Designing a nanobody against a Microbacteriaceae head-to-tail adaptor

The target is a head-to-tail adaptor from Microbacteriaceae, possibly a single domain of it.

Target sequence: MAELDSFAKPEDMESRTEGLIPTTRPFLDEALAAASLAIRNHCGWHIAPVVEQVQYAGGRDTVFLPSRRITELVFVVNDGTVLDAGALDFDEDTGQVFGPRWSARRRGLVITYRHGLDTIPADVVDLTLQVAARALGSPLGVTREQSLASSITWTATAAGVAGGTVLLAHEKDSLAAYTLGWTS

Starting nanobody, numbered sequentially along the chain: QVQLAESGGGLVQAGGSLRLSCAASGRTDSIELMGWFRQAPGKERDFVAGILLDDGSPYYADSVKGRFTITRDNYKNTLYLQMDSLKPEDTAVYYCKGVSAYNPGEYGYAVWGQGTLVTVSS

Backbone model:
């Protein structure tokens, strides 16, 4: 429950590459996990699945949670007063939470909430596979720009795979719908 | 990686008292909020009491305020719920819950105990 899965499975890679990168490829799981983490770090949140966490807020007139998909507010304390979380309104897509006058103190508002997408979007799965293939040293995953910008030697080790999981500029652009506005 | 284990449930007559315990083990350093929830038969799980681990501030549902006291023993990693002046309406399975803090790009999680039954007879 505390561990997040990769956005794609080894079987997805084998199917997409028609066997060029089979499920038995060394470090395939590591490459998928590293690609998923790179995407999450760029976007500023975990994206999928639905998880629960606590966030401190306050000190501003408006409250935005770090999410592009809120599903439920679970527990809300504003300046020490427990609010009826089920009665509060929120914008699930922007992360804004509507309510009373929010605490003027930084960290004076505590919110526990559930958020994330039920299903991993197909474009996120596809990008994960692309980035992972590149990290494994596959010709399908390596660009001329990445080869020139770094003297990365694609290796058969877990450390080498992690060092090769870098998002390209156009890949970052393709994630705009999932990216928090304040995390650039 | 965090495990919660409740104990202390049982049968008690109205007006009586019980003390519930929740022992936390494993990697507990990421947990920011712990609390008690309860679920009566055929009902949804309701918030009972919570405690912020940062400063130890307790919070209570209106239905239990003044009757229940939540405390934490940081040394033993144990959460307690002292339940006084119990009513038949307090009959439920009581669950201990822990919730992690937000960190960008990292895991958010909640963990539940397996529950302990409290029955309050009239």
């Amino acid at each position: 429950m505390a561990e997040l899965d990769s956005f794609a499975k080894p079987e997805d890679m084998e199917s997409r590459t028609e066997g060029l990168i089979p499920t038995t490829r060394p470090f395939l799981d590591e490459a998928l996990a590293a690609a998923s983490l790179a995407i999450r770090n760029h976007c500023g949140w975990h994206i999928a699945p639905v998880v629960e966490q606590v966030q401190y807020a306050g000190g501003r007139d408006t409250v935005f949670l770090p999410s592009r998909r809120i599903t439920e507010l679970v527990f809300v304390v504003n300046d020490g007063t427990v609010l009826d979380a089920g009665a509060l309104d929120f914008d699930e897509d922007t992360g804004q939470v509507f309510g009373p006058r929010w605490s003027a103190r930084r960290r004076g508002l505590v919110i526990t909430y559930r958020h994330g997408l039920d299903t991993i979007p197909a474009d996120v799965v596809d990008l994960t596979l692309q980035v992972a293939a590149r990290a494994l040293g596959s010709p399908l995953g390596v660009t001329r720009e990445q080869s020139l910008a770094s003297s990365i030697t694609w290796t058969a080790t877990a450390a080498g795979v992690a060092g090769g999981t870098v998002l390209l500029a156009h890949e970052k652009d393709s994630l705009a719908a999932y990216t928090l506005g304040w995390t650039s | 990686q965090v495990q919660l284990a409740e104990s202390g449930g049982g049968l008690v007559q109205a007006g009586g008292s019980l003390r519930l315990s929740c022992a936390a083990s494993g990697r507990t350093d990421s947990i920011e909020l712990m609390g008690w929830f309860r679920q009566a038969p055929g009902k949804e799980r309701d918030f009972v009491a919570g405690i912020l681990l940062d400063d130890g501030s307790p919070y209570y549902a209106d239905s239990v305020k003044g009757r229940f006291t939540i405390t934490r023993d940081n040394y033993k990693n144990t959460l307690y719920l002292q339940m006084d002046s119990l009513k038949p309406e307090d009959t439920a399975v009581y669950y201990c819950k822990g919730v992690s803090a937000y960190n960008p790009g990292e895991y958010g999680y909640a963990v539940w105990g397996q529950g302990t039954l409290v029955t309050v007879s009239s």

All structures and binding effects described here are computed predictions, not laboratory measurements.

Variant 1 is V99->D + E106->Y, both in the binder's CDR3. V99 rests against target E52, Q53, V54 and T112, while E106 grazes target L4 and H46. Basically, the pair pushes predicted binding downward, and the starting sequence remains the working design. No reliable pose emerges. An acid beside target E52 may be repelled, although the edits are not tested separately here.

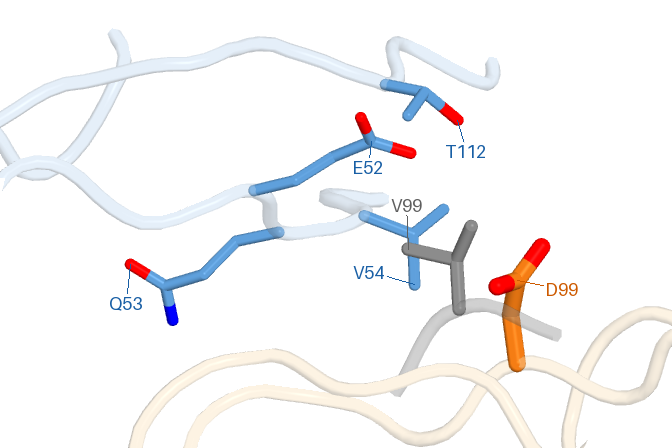
V99->D near target E52, Q53, V54 and T112, with the old side chain gray, the new one orange and target residues blue. Dashes in these pictures mark polar contacts in a single prediction; the text counts only contacts that most of the models share.

Variant 2 is S100->N + Y107->L, also in CDR3. S100 makes a backbone-to-backbone hydrogen bond with target V54, and Y107 lies against target A2, E3 and L4. These edits within the binding region are predicted to disfavor binding and are dropped. The model cannot place the binder with confidence, so the contacts offer no explanation.

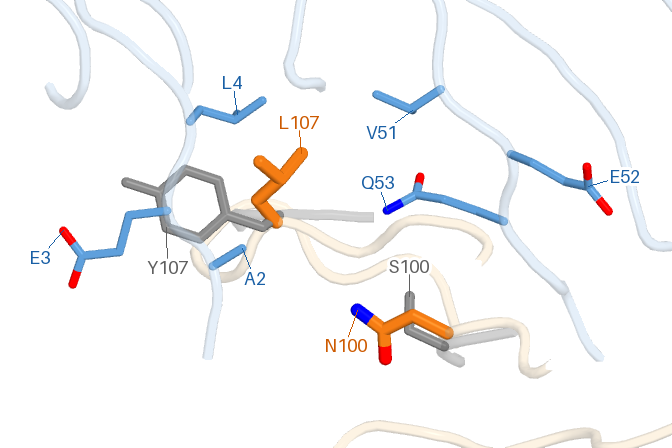
S100->N + Y107->L near target A2, E3, L4, V51, E52 and Q53.

Variant 3 is Y109->D. This CDR3 tyrosine touches target A2 and shares a backbone hydrogen bond with target E52. The model suggests that the edit leaves affinity much higher than before, and this becomes the working design. D109 sits against target V51 and hydrogen-bonds to the E52 backbone. Binder Y107 leaves target A2 and gains R40, W45 and a hydrogen bond to N41, while binder E32 and Y102 lose some packing. A short polar side chain probably lets the loop settle better along the target strand.

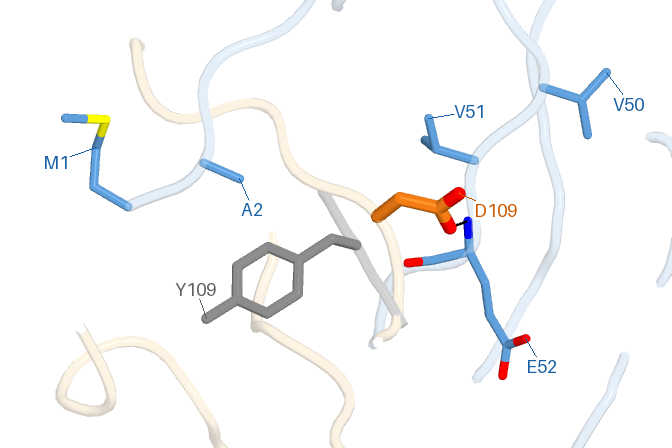
Y109->D near target A2, V50, V51 and E52.

Variant 4 is Y59->R. In CDR2, Y59 covers target F75, V77, G80 and V82. Given this edit, the model would expect greatly diminished binding, so Y59 stays. No dependable pose is found. The patch is nonpolar, and likely suits an aromatic ring better than a charged group that prefers water.

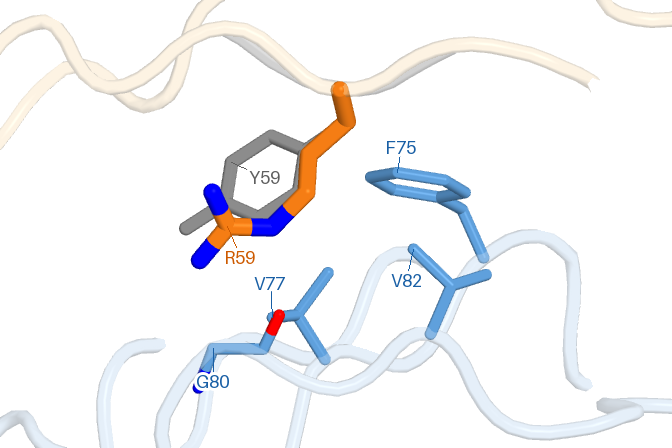
Y59->R overlaid on the earlier design's pose, near target F75, V77, G80 and V82.

Variant 5 is K97->L. At the base of CDR3, K97 forms a salt bridge with target E52. Against the target, the leucine form is predicted to perform far worse than the working design and is discarded. Its placement is uncertain. Leucine cannot pair with a carboxylate, so E52 presumably loses its charge partner.

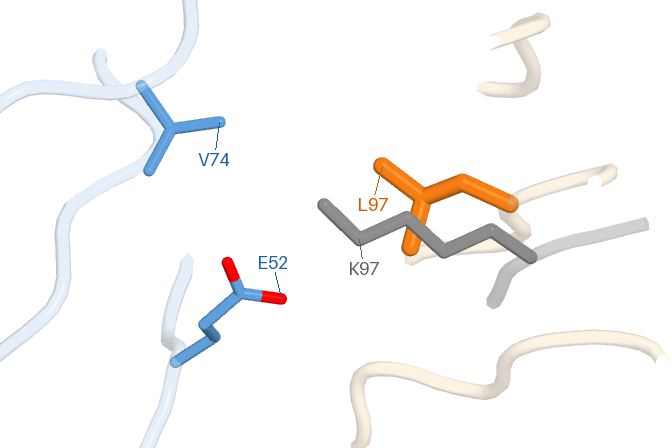
K97->L near target E52 and V74.

Variant 6 is S30->N. This CDR1 serine only brushes target M1. Next to the working design, the variant is predicted to bind about equally well, and S30 is retained. N30 makes no lasting contact, which suggests that the position contributes little.

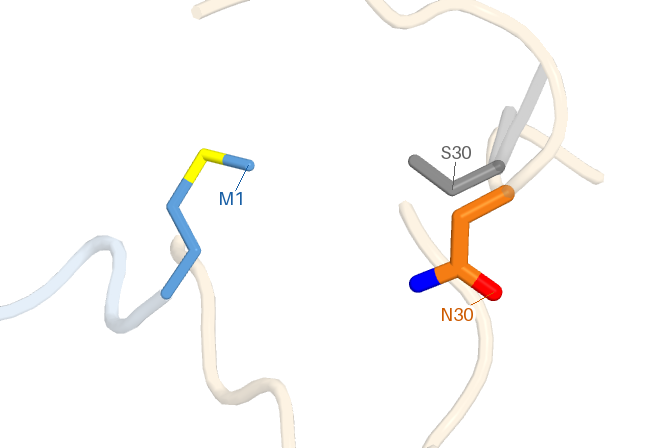
S30->N near target M1.

Variant 7 is K97->M, again replacing the lysine that pairs with target E52. Basically, the edit pushes predicted binding sharply downward, and K97 stays. No trustworthy pose results. Methionine approximates lysine's length and flexibility without its charge, so this result and the leucine one both point to the charge as what matters.

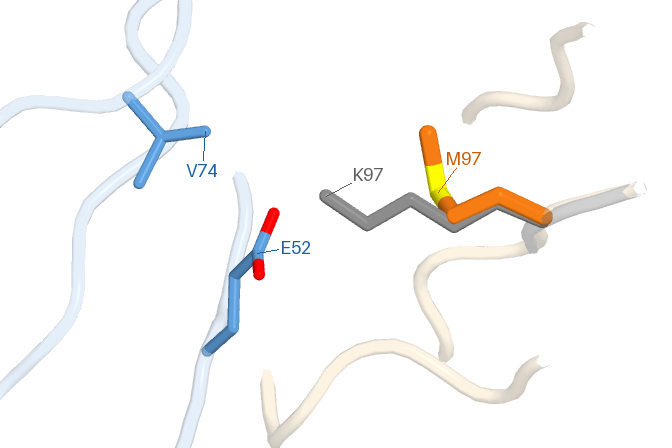
K97->M overlaid on the earlier design's pose, near target E52 and V74.

Variant 8 is D109->E. The binder's aspartate touches target V51 and hydrogen-bonds to the backbone of E52. This edit within the binding region is predicted to strongly disfavor binding and is not kept. The model settles on no clear pose. Since the charge is unchanged, the extra methylene probably carries the carboxylate out of position.

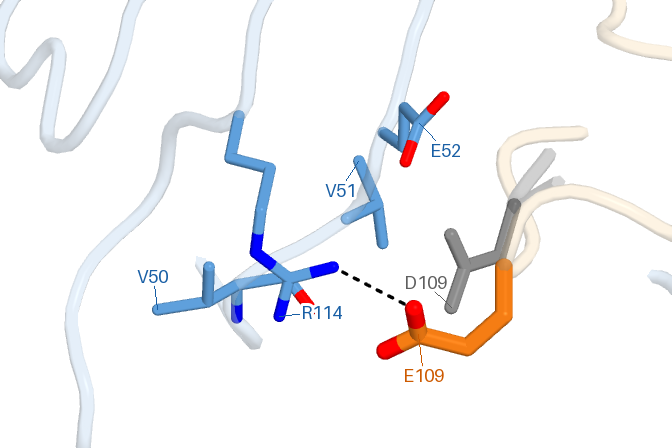
D109->E near target V50, V51, E52 and R114.

Variant 9 is Y107->P + G108->L in CDR3. Y107 now touches target L4, R40, W45 and H46 and hydrogen-bonds to N41, while G108 skims A2, E52 and Q53. The model suggests that the pair leaves affinity higher than before, and both edits enter the working design. P107 nestles against target D5, R40, H46 and V51, whereas L108 only grazes E52 and Q53. Binder P104 gains target W45 and binder E32 regains V54, though binder Y59 loses F75. Adding proline and removing glycine could each stiffen the loop, so neither can take sole credit.

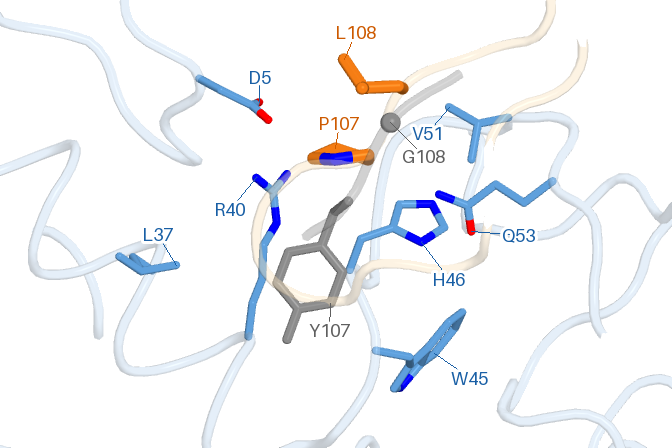
Y107->P + G108->L near target D5, R40, W45, H46, V51 and Q53.

Variant 10 is L33->I + S100->L. L33 in CDR1 leans on target F75, and S100 holds its backbone bond to target V54. Given these edits, the model would expect essentially unaltered binding, and the working design stands. I33 touches V54 instead, and L100 has no persistent contact. Binder Y59 recovers F75, binder Y102 trades its hydrogen bond to target G44 for bonds to H46, and binder E32 and V99 lose Y56 and T112, respectively. Gains and losses appear to cancel.

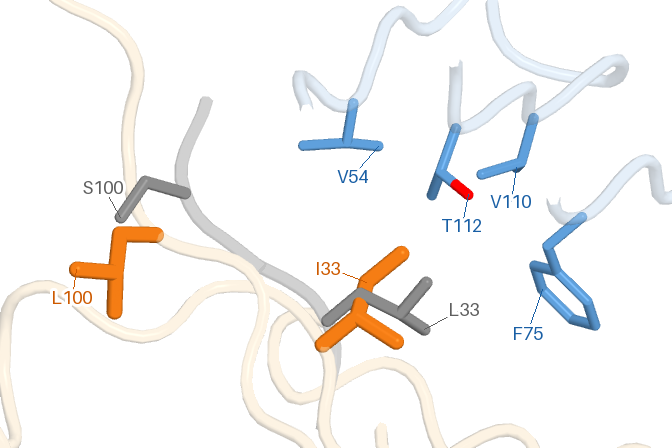
L33->I + S100->L near target V54, F75, V110 and T112.

Variant 11 is Y59->D + P107->F. Y59 lies on target V77, G80 and V82, and P107 on target D5, R40, H46 and V51. Against the target, this form is predicted to perform far worse than the working design, and both edits are dropped. The pose shifts, both new residues make only glancing contact, and binder L33, V99 and P104 lose packing. As with arginine, a charge at 59 probably suits the nonpolar patch poorly, but the bulky phenylalanine may also contribute.

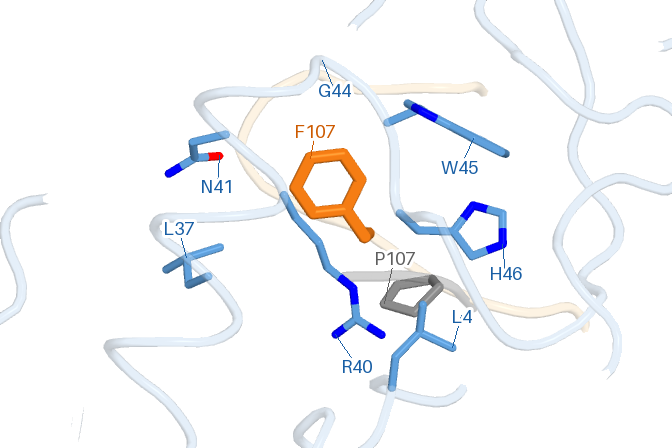
P107->F near target L37, R40, N41, W45 and H46.

Variant 12 is V99->M + Y102->L in CDR3. V99 sits against target E52, Q53, V54 and T112. Y102 touches target W45 and P66 and hydrogen-bonds to the backbones of G44 and V54. Next to the working design, the variant is predicted to bind far worse and is set aside. No convincing pose forms. Methionine may crowd the valine's site, and leucine lacks tyrosine's ring and hydroxyl; either could be responsible.

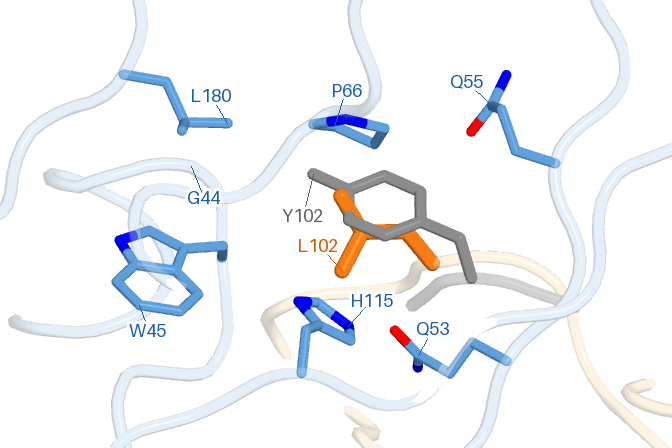
Y102->L near target G44, W45, Q53, P66 and H115.

Variant 13 is E32->I + D109->S. E32 in CDR1 touches target V54 and hydrogen-bonds to Y56, while D109 engages target V51 and the E52 backbone. Basically, the pair pushes predicted binding steeply downward and is not adopted. The binder's position is unresolved. Two carboxylates disappear together, so their roles cannot be separated.

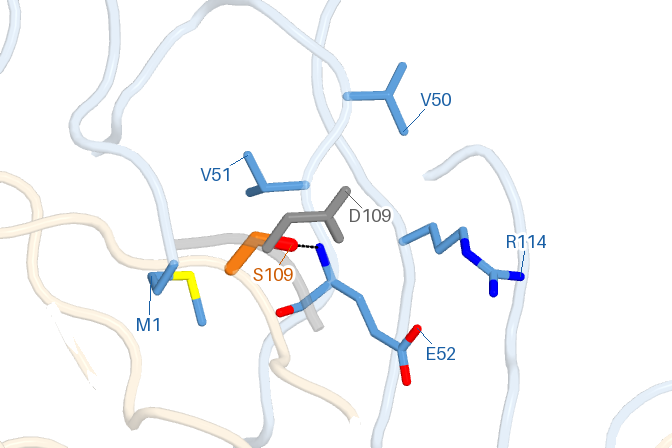
D109->S near target V50, V51, E52 and R114.

Variant 14 is L52->M + E106->Y. L52 in CDR2 touches target V110, and E106 just reaches target Q53. These edits within the binding region are predicted to favor binding, and both join the working design. M52 spans target Y56 and V110, and Y106 rests on L37 in a target helix. Binder L33 gains V54, and binder D54 takes over from E32 in hydrogen-bonding to Y56, while binder A110 loses a backbone bond to target E52. Added nonpolar contact at either site may explain the gain. Y106 also appeared in variant 1, which hints that V99->D was the difficulty there, although the background differed.

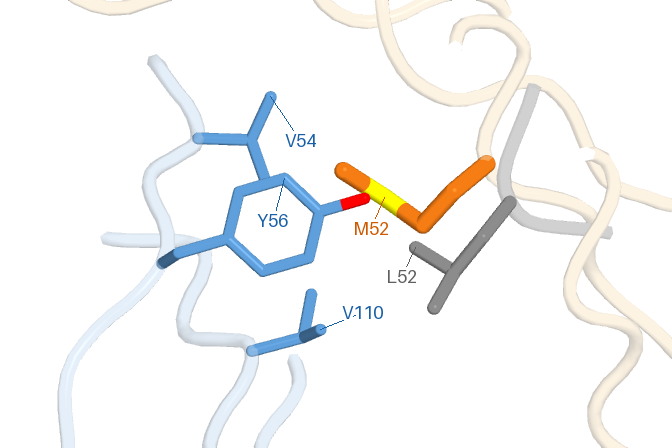
L52->M near target V54, Y56 and V110.

Variant 15 is Y106->V + D109->P. Y106 lies on target L37. D109 touches target V51, hydrogen-bonds to the E52 backbone and now also forms a salt bridge with R114. The model suggests that the pair leaves affinity lower than before, so neither edit is kept. V106 has no stable contact and P109 only skims V51 and E52, although binder M52 gains V54 and Y59 gains F75. Valine is probably too short to reach L37, and proline has neither a charge nor a backbone NH to offer.

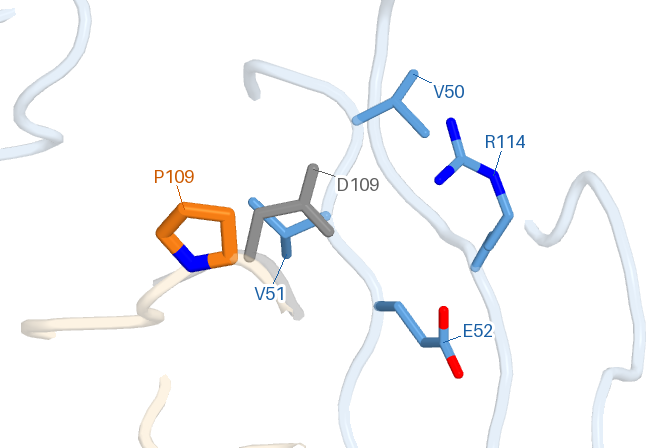
D109->P near target V50, V51, E52 and R114.

The best design overall is variant 14, carrying L52->M + E106->Y + Y107->P + G108->L + Y109->D. It has a confidently modelled interface and is predicted to bind far better than the start.

Final sequence: QVQLAESGGGLVQAGGSLRLSCAASGRTDSIELMGWFRQAPGKERDFVAGIMLDDGSPYYADSVKGRFTITRDNYKNTLYLQMDSLKPEDTAVYYCKGVSAYNPGYPLDAVWGQGTLVTVSS

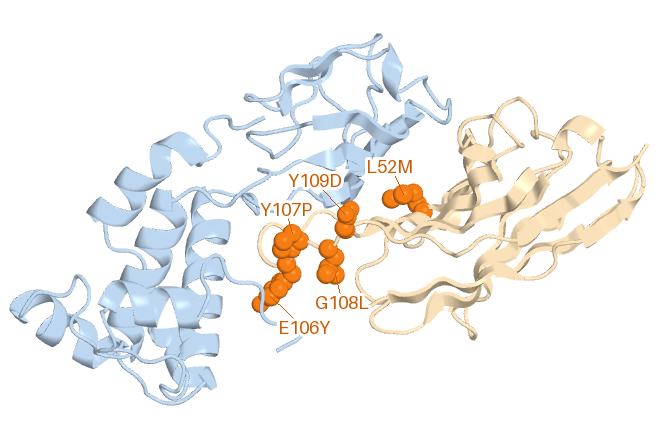
The whole final complex, with the target pale blue, the binder pale orange and side chains that differ from the start as orange spheres.

The predictions favor a binder whose CDR3 follows the target strand from V51 to V54, with backbone bonds from binder S100 and Y102. Single edits give the clearest preferences: a positive charge at binder 97 for target E52, a short acid at 109 near V51 and R114, and an aromatic ring at 59 over the patch around V77. Paired edits more tentatively support compact valine at 99, tyrosine at 102 and 106, proline at 107 with leucine at 108, and methionine at 52 against target Y56 and V110. Binder L33 and F47 cover target F75, and binder D54 pairs with target R107, though F47 and D54 are never varied. The predictions argue against neutralizing 97, placing a charge at 59, or using a longer side chain at 109, even one with the same charge.